# Nanobody mutations against a Nocardia DUF2277 protein

The starting design is a nanobody set against a helical surface of a DUF2277 domain-containing protein from Nocardia. All structures and outcomes here are computational predictions, and none comes from an assay.

Target: MGSNITLLRGLEPRATDQEIFAAAQEYVRKVGGLTGLSYVTKPAFDKAVAAVAEATTTLLAELPDHPIAATAEPPLRRSGDLV

Starting nanobody: QVQLVESGGGLVQAGDSLRLSCAASGRTDGVRTMAWFRQAPGKEREFVAAIIWELGSTYYADSVRGRFTISKDNAKNTVNLRMNSLKSEDTAIYYCAAGKSFLPEKAMDPNSIAYWGQGTQVTVSS

Predicted complex (target, then binder):
């Protein structure tokens, strides 16, 4: 059982939008101290998540290919993550 | 590589409602936002509404907020625009748009749109 904030570079198949969003959401929730969302906090949360997901996508596209990681897969892949 | 096909345009009277649909086909796996833009004669294409696919978050131009609703159907790769309380100033060609960025501000910027539909005419008579 692991954090969605994990190595996403070099996965086969490549990291999905869902995996990138899961990492972004966990980061923003943790940094923002958000245990739940309200009418007031949800717009800021969504905006931040979109920005982090965008930056993460750009990073993964611009980095050189990484040798296949031998470590843990993202949590979404381990728990019936594809539909 | 992505084709966008709009439907549902037509002639209606002020106060009426109309529903536009846009079907996306082709290689849609990189499509992250979908939006509607419109262009009245002699004017530049302007943003109407957008949806961020993964989040479901929606955004609207001030001129349509409260009257128009954008929604999506994941199973059909379609986005809909329900237009209520139509006014003569809503008369325009409505374009479906798709973008590759997660950022709403890029979904609102016609210069950042990756794919455009051919447009559907909406005419609102007084």
């Amino acid at each position: 059982m692991g954090s969605n904030i994990t190595l996403l570079r070099g996965l086969e198949p490549r990291a999905t939008d869902q995996e990138i969003f899961a990492a972004a959401q966990e980061y923003v929730r943790k940094v923002g101290g958000l245990t739940g969302l309200s009418y007031v906090t949800k717009p800021a949360f969504d905006k931040a998540v979109a920005a982090v997901a965008e930056a993460t996508t750009t990073l993964l596209a611009e980095l050189p290919d990484h040798p296949i990681a031998a470590t843990a897969e993202p949590p979404l892949r381990r728990s019936g993550d594809l539909v | 590589q992505v084709q966008l096909v709009e439907s549902g345009g037509g002639l209606v009277q002020a106060g009426d409602s109309l529903r536009l649909s846009c079907a996306a086909s082709g290689r849609t796996d990189g499509v992250r936002t979908m939006a509607w833009f419109r262009q009245a004669p002699g004017k530049e294409r302007e943003f109407v509404a957008a949806i961020i696919w993964e989040l479901g978050s929606t955004y609207y131009a001030d001129s349509v907020r409260g009257r128009f609703t954008i929604s999506k159907d994941n199973a059909k790769n379609t986005v809909n625009l329900r237009m209520n309380s139509l006014k003569s100033e809503d008369t325009a060609i409505y374009y479906c748009a798709a973008g590759k960025s997660f950022l709403p501000e890029k979904a609102m910027d016609p210069n950042s749109i990756a794919y455009w539909g051919q447009g559907t005419q909406v005419t609102v008579s007084s």

Numbering is sequential along each chain, not by an antibody scheme. In CDR1, Arg32 forms a salt bridge with target Asp17. In CDR2, Glu54 and Leu55 rest on target Phe21, while Leu55 also meets target Asp46 and Ser57 hydrogen-bonds to it.

In CDR3, Phe102 lies across target Asp17, Phe21, Ala50 and Ala53. Its backbone and Ser101 both hydrogen-bond to the target's own Glu54, and Leu103 leans on that glutamate and target Ala51.

Each step mutates the nanobody and is compared with the incumbent, the best design so far.

## Step 1: L55K

What does a lysine at CDR2 position 55 do?

L55K is computed to be unfavorable. Lys55 keeps leucine's contacts with target Phe21 and Asp46 and adds a salt bridge to the latter, while Arg32 settles against target Asp17. The new charge pair may not repay the loss of a hydrophobic side chain beside an aromatic ring.

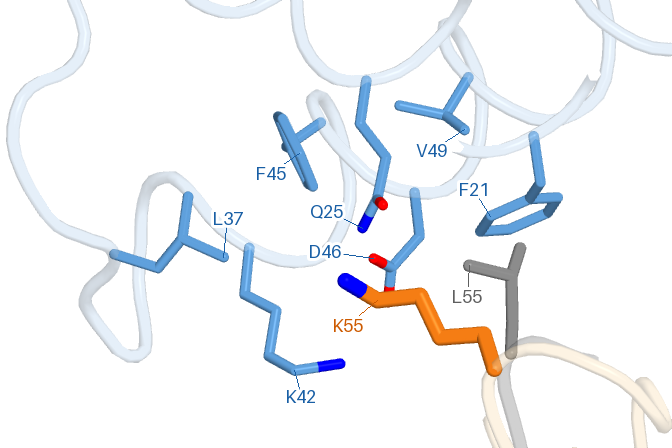
L55K near target Phe21 and Asp46, with the old side chain gray, the new one orange and target residues blue. The close-ups each come from a single predicted structure, whose polar contacts are dashed; the text counts only contacts that most of the models share.

## Step 2: L55R and F102G

How do L55R and F102G fare together?

The pair is computed to be strongly unfavorable, and no reliable pose emerges. Glycine removes the ring that spans the target surface, and arginine brings charge beside target Phe21. Either could be responsible.

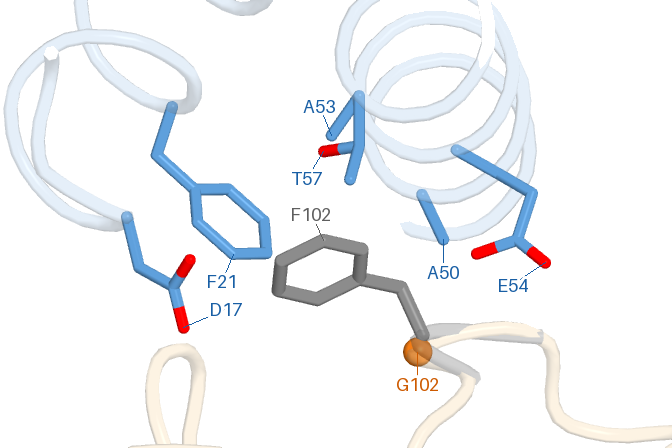
F102G, laid onto the earlier design's pose, near target Asp17, Phe21, Ala50 and Ala53.

## Step 3: F102M and L103K

What follows from F102M and L103K in CDR3?

This combination is also computed to be strongly unfavorable, with the binding position left uncertain. A flexible methionine may cover target Ala50 and Ala53 less well than a ring, and lysine may suit Ala51 less than leucine does.

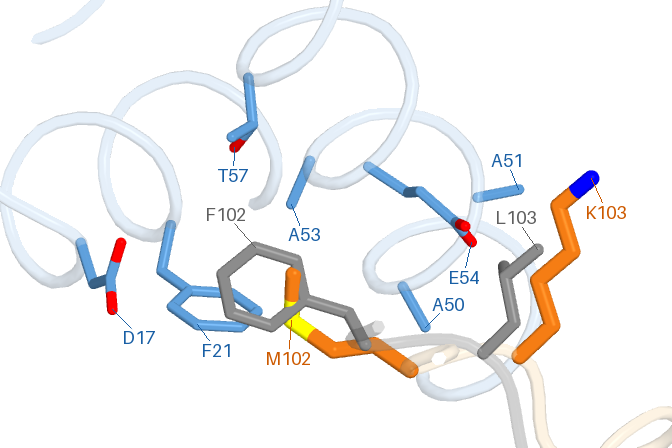
F102M and L103K near target Phe21, Ala50, Ala51 and Glu54.

## Step 4: R32N

What happens with asparagine at CDR1 position 32?

R32N is computed to be unfavorable. Asn32 touches target Asp17 and hydrogen-bonds to it, but the salt bridge is gone. A neutral amide seems a poorer partner for this acid.

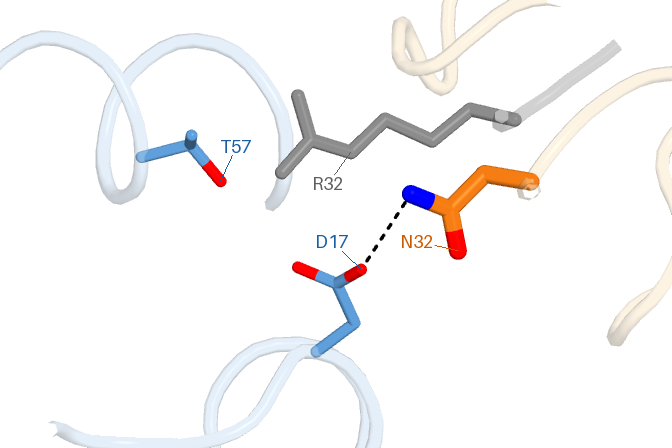
R32N near target Asp17 and Thr57.

## Step 5: S101R and P104A

How does CDR3 respond to S101R with P104A?

The pair is computed to be roughly neutral and is not kept. Arg101 lies against target Glu54, replacing serine's hydrogen bond with a salt bridge. Ala104 loses proline's faint touch on target Ala50, which Leu103 now contacts. These exchanges may simply balance.

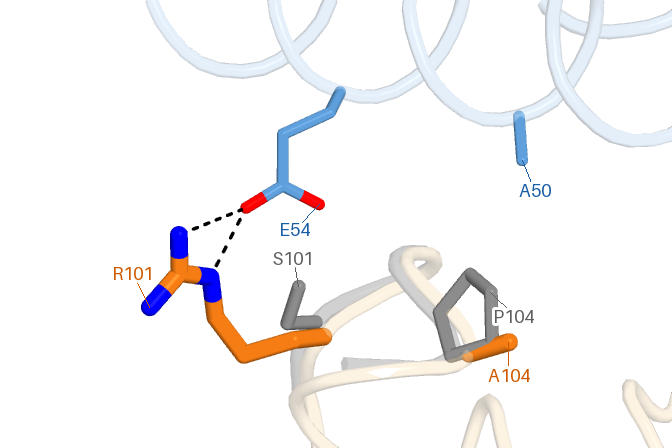
S101R and P104A near target Ala50 and Glu54.

## Step 6: L55T and L103F

What comes of combining L55T and L103F?

The result is computed to be unfavorable, without a dependable pose. Threonine offers less hydrophobic surface to target Phe21, and phenylalanine adds bulk by target Ala51 and Glu54, but their effects cannot be separated here.

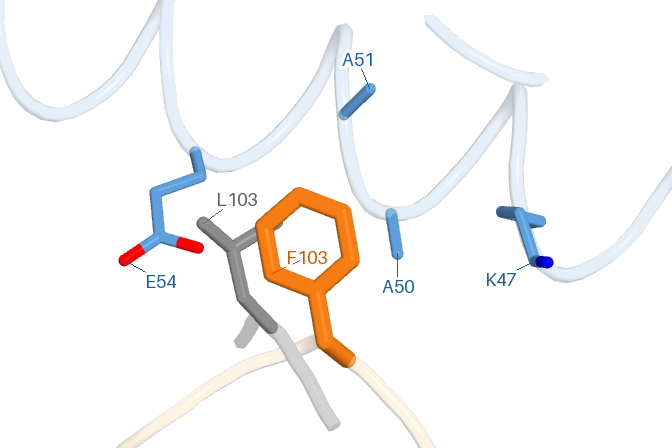
L103F near target Ala50, Ala51 and Glu54.

## Step 7: E54L

What does leucine do in place of the nanobody's Glu54?

E54L is computed to be favorable and gives the new incumbent. The glutamate contacted only target Phe21, whereas Leu54 reaches Asp17 and Gln18 too. Arg32 now also rests against Asp17, and Phe102 loses contact with Phe21. Leucine probably suits the aromatic ring better, and it removes a negative charge near the target's aspartate.

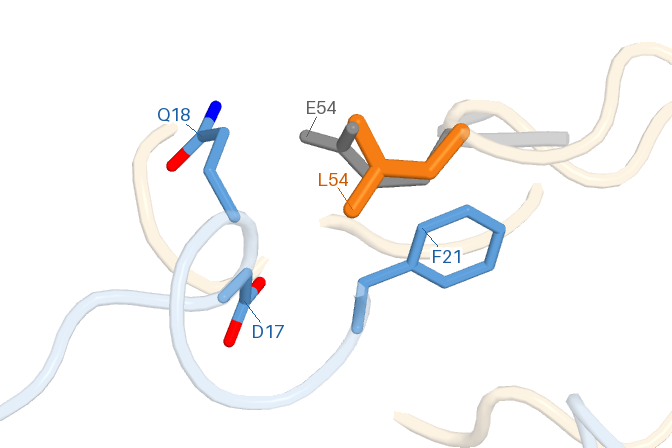
E54L near target Asp17, Gln18 and Phe21.

## Step 8: R32K and S101D

How do R32K and S101D compare with the incumbent?

Together they are computed to be strongly unfavorable, and no pose can be trusted. Lysine retains the charge that complements target Asp17 but is shorter than arginine. Aspartate may repel target Glu54, serine's hydrogen-bond partner. Neither is tested alone.

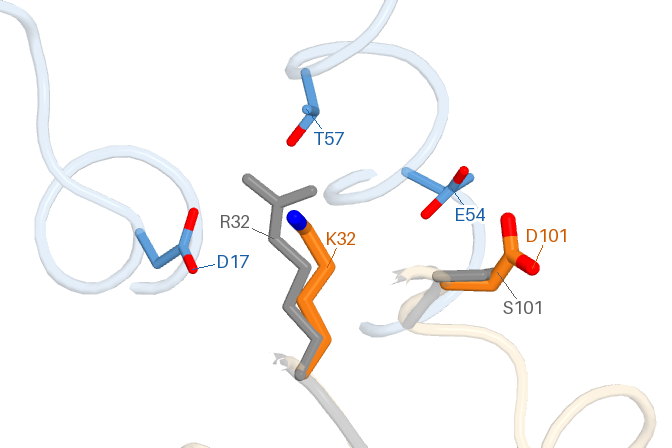
R32K and S101D near target Asp17, Glu54 and Thr57.

## Step 9: I113M

What is the effect of methionine at CDR3 position 113?

I113M is computed to be about neutral, so the incumbent stays. Neither side chain has lasting contact with the target, which fits the lack of change.

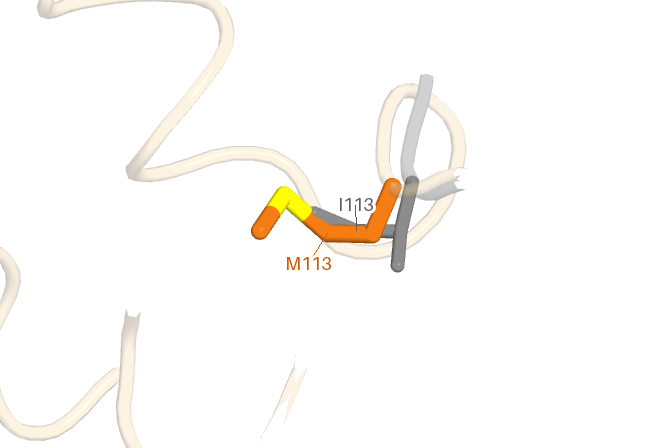
I113M, with no target residue close enough to draw.

## Step 10: L103G

What happens when Leu103 becomes glycine?

L103G is computed to be unfavorable. Leucine's contact with target Glu54 gives way to a glancing one with Ala50. Elsewhere, nanobody Ile52 and Tyr59 engage target Asp46 and Leu55 reaches target Gln25, apparently without making up the loss.

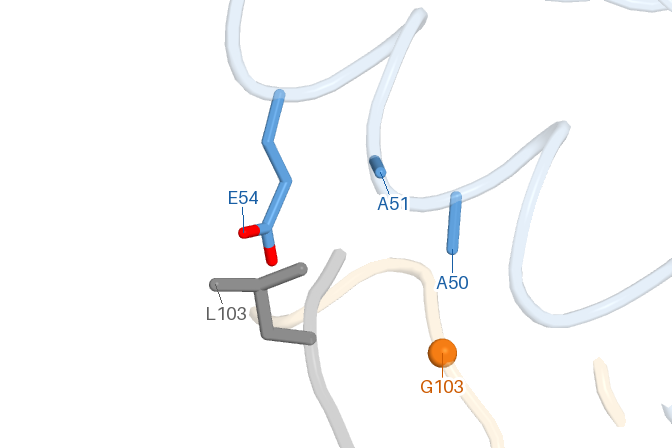
L103G near target Ala50, Ala51 and Glu54.

## Step 11: S101L

How does leucine fare at position 101?

S101L is computed to be strongly unfavorable. Leu101 sits against target Glu54, but its side chain cannot hydrogen-bond as serine's does. Since arginine is tolerated in step 5, the likely problem is leaving the acid without a polar partner, more than size.

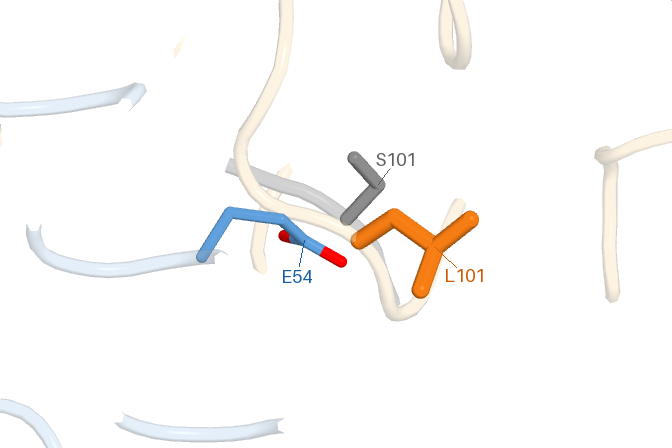
S101L near target Glu54.

## Step 12: R32S

What does serine do at position 32?

R32S is computed to be strongly unfavorable. Ser32 only brushes target Asp17, giving up arginine's salt bridge and close packing. Asparagine's smaller penalty suggests that reaching this acid matters, as well as charge.

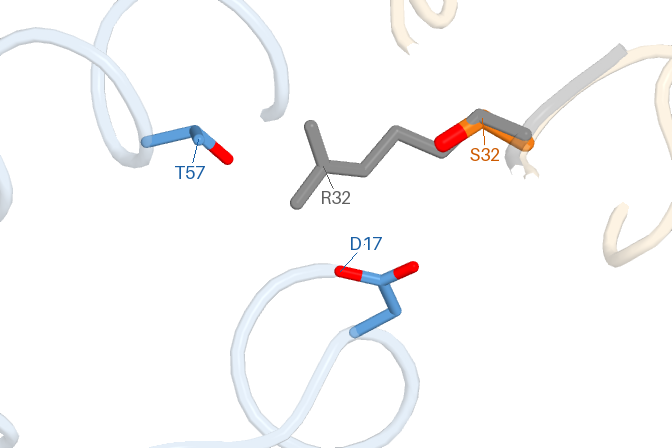
R32S near target Asp17 and Thr57.

## Step 13: L103A

How does alanine compare with Leu103?

L103A is computed to be strongly unfavorable. Ala103 hardly reaches target Glu54, although Phe102 regains target Phe21. Lost packing is a plausible cause, but it does not explain why alanine fares worse than glycine.

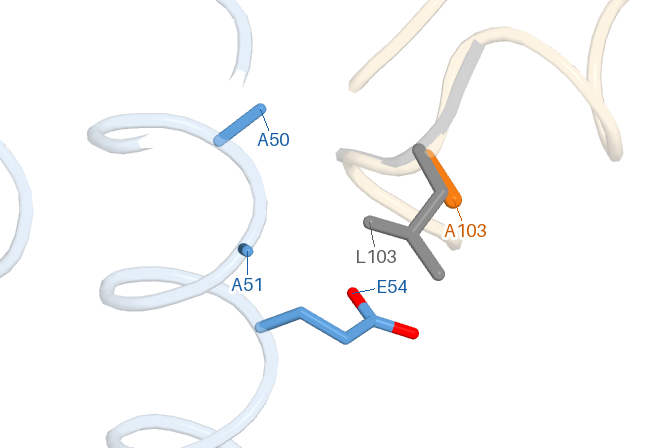
L103A near target Ala50, Ala51 and Glu54.

## Step 14: L54M and L103E

What results from pairing L54M with L103E?

The two are computed to be strongly unfavorable. Met54 keeps target Gln18 and Phe21 but loses Asp17. Glu103 still lies against target Glu54, bringing like charges together. Both changes may contribute.

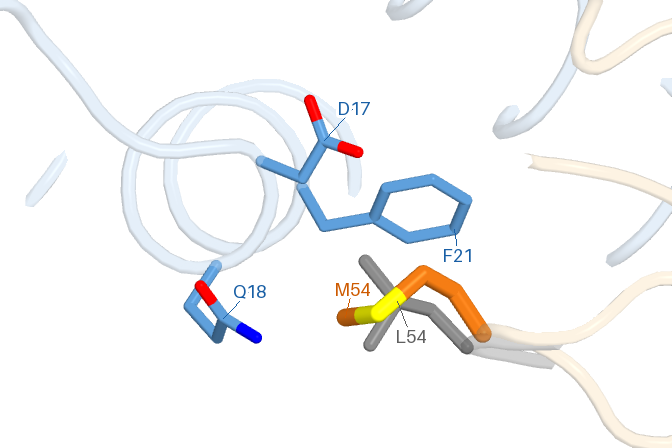
L54M near target Asp17, Gln18 and Phe21.

## Step 15: L103R

What does arginine do at position 103?

L103R is computed to be unfavorable. Despite its opposite charge, Arg103 forms no salt bridge with target Glu54. It merely grazes that residue, Ala50 and Ala51, apparently trading leucine's packing for little.

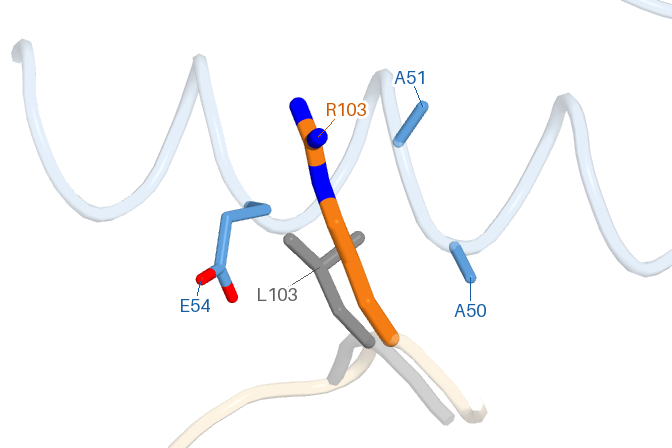
L103R near target Ala50, Ala51 and Glu54.

## Step 16: L103E

How does L103E fare alone?

It is computed to be unfavorable. Glu103 keeps leucine's contact with target Glu54 but probably repels it, while Phe102 regains target Phe21. The penalty is milder than in step 14, suggesting that L54M adds a cost there.

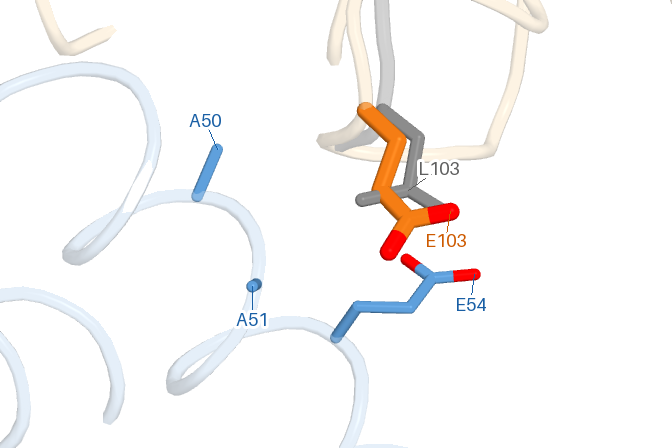
L103E near target Ala50, Ala51 and Glu54.

## Step 17: L103P

What follows from proline at position 103?

L103P is computed to be strongly unfavorable. Pro103 still rests on target Glu54, so the contacts do not explain the drop. Proline might constrain the backbone beside Phe102's hydrogen bond.

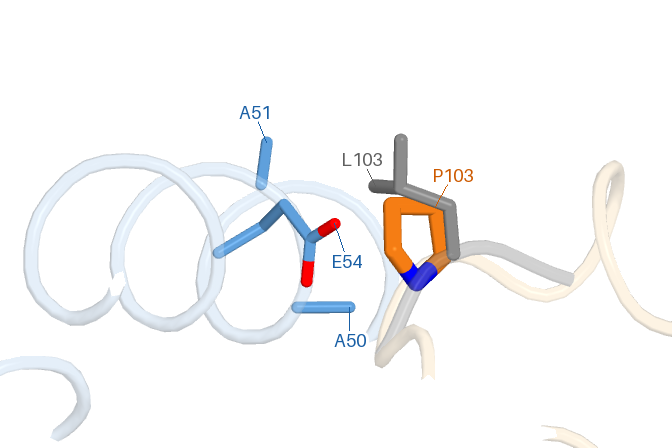
L103P near target Ala50, Ala51 and Glu54.

## Step 18: L103F

What does L103F do by itself?

The mutation is computed to be strongly unfavorable. Phe103 contacts target Ala50 and Ala51 as well as Glu54, so broader contact is not enough. The rigid ring may fit poorly, though the contacts do not show why.

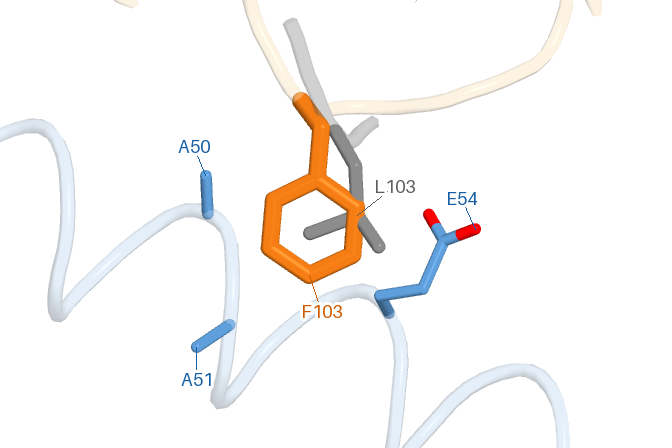
L103F near target Ala50, Ala51 and Glu54.

## Step 19: T33S and P104A

How do T33S in CDR1 and P104A in CDR3 fare together?

The pair is computed to be favorable and gives the new incumbent. Neither position holds steady contact with the target before or after, and Ser57 loses its hydrogen bond to target Asp46. The contacts leave the gain unexplained. The loops may settle differently, but neither mutation can be credited alone.

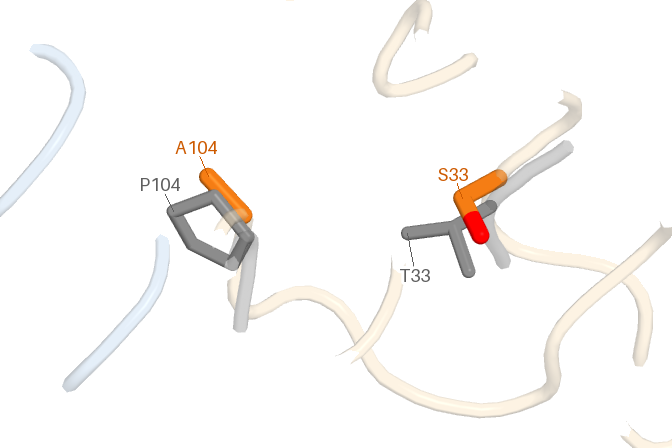
T33S and P104A, with no target residue close enough to draw.

## What this target wants

The best design carries T33S, E54L and P104A. It is computed to be far more favorable than the start, with moderate confidence in the interface.

Final nanobody: QVQLVESGGGLVQAGDSLRLSCAASGRTDGVRSMAWFRQAPGKEREFVAAIIWLLGSTYYADSVRGRFTISKDNAKNTVNLRMNSLKSEDTAIYYCAAGKSFLAEKAMDPNSIAYWGQGTQVTVSS

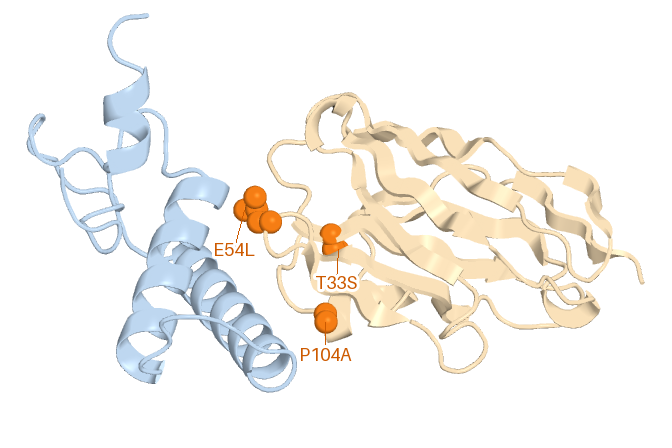
The final complex, with the target pale blue, the nanobody pale orange and side chains that differ from the start as orange spheres.

The predictions favor a hydrophobic center with polar partners for the flanking acids. Nanobody Leu54 covers target Asp17, Gln18 and Phe21, while Leu55 spans target Phe21, Asp46, Val49 and Ala50. Phe102 lies over target Asp17, Ala50 and Ala53 and hydrogen-bonds through its backbone to Glu54, although it is never mutated alone. At position 103, against target Ala50 and Glu54, leucine outperforms every smaller, charged, cyclic or aromatic replacement tried.

For the acids, the predictions favor arginine at position 32 opposite target Asp17, and a hydrogen-bond donor such as serine at 101 opposite target Glu54. They argue against short neutral residues at 32, charged residues at 55, glutamate at 54 or 103, and leucine at 101. An added salt bridge or contact is no guarantee of better predicted binding.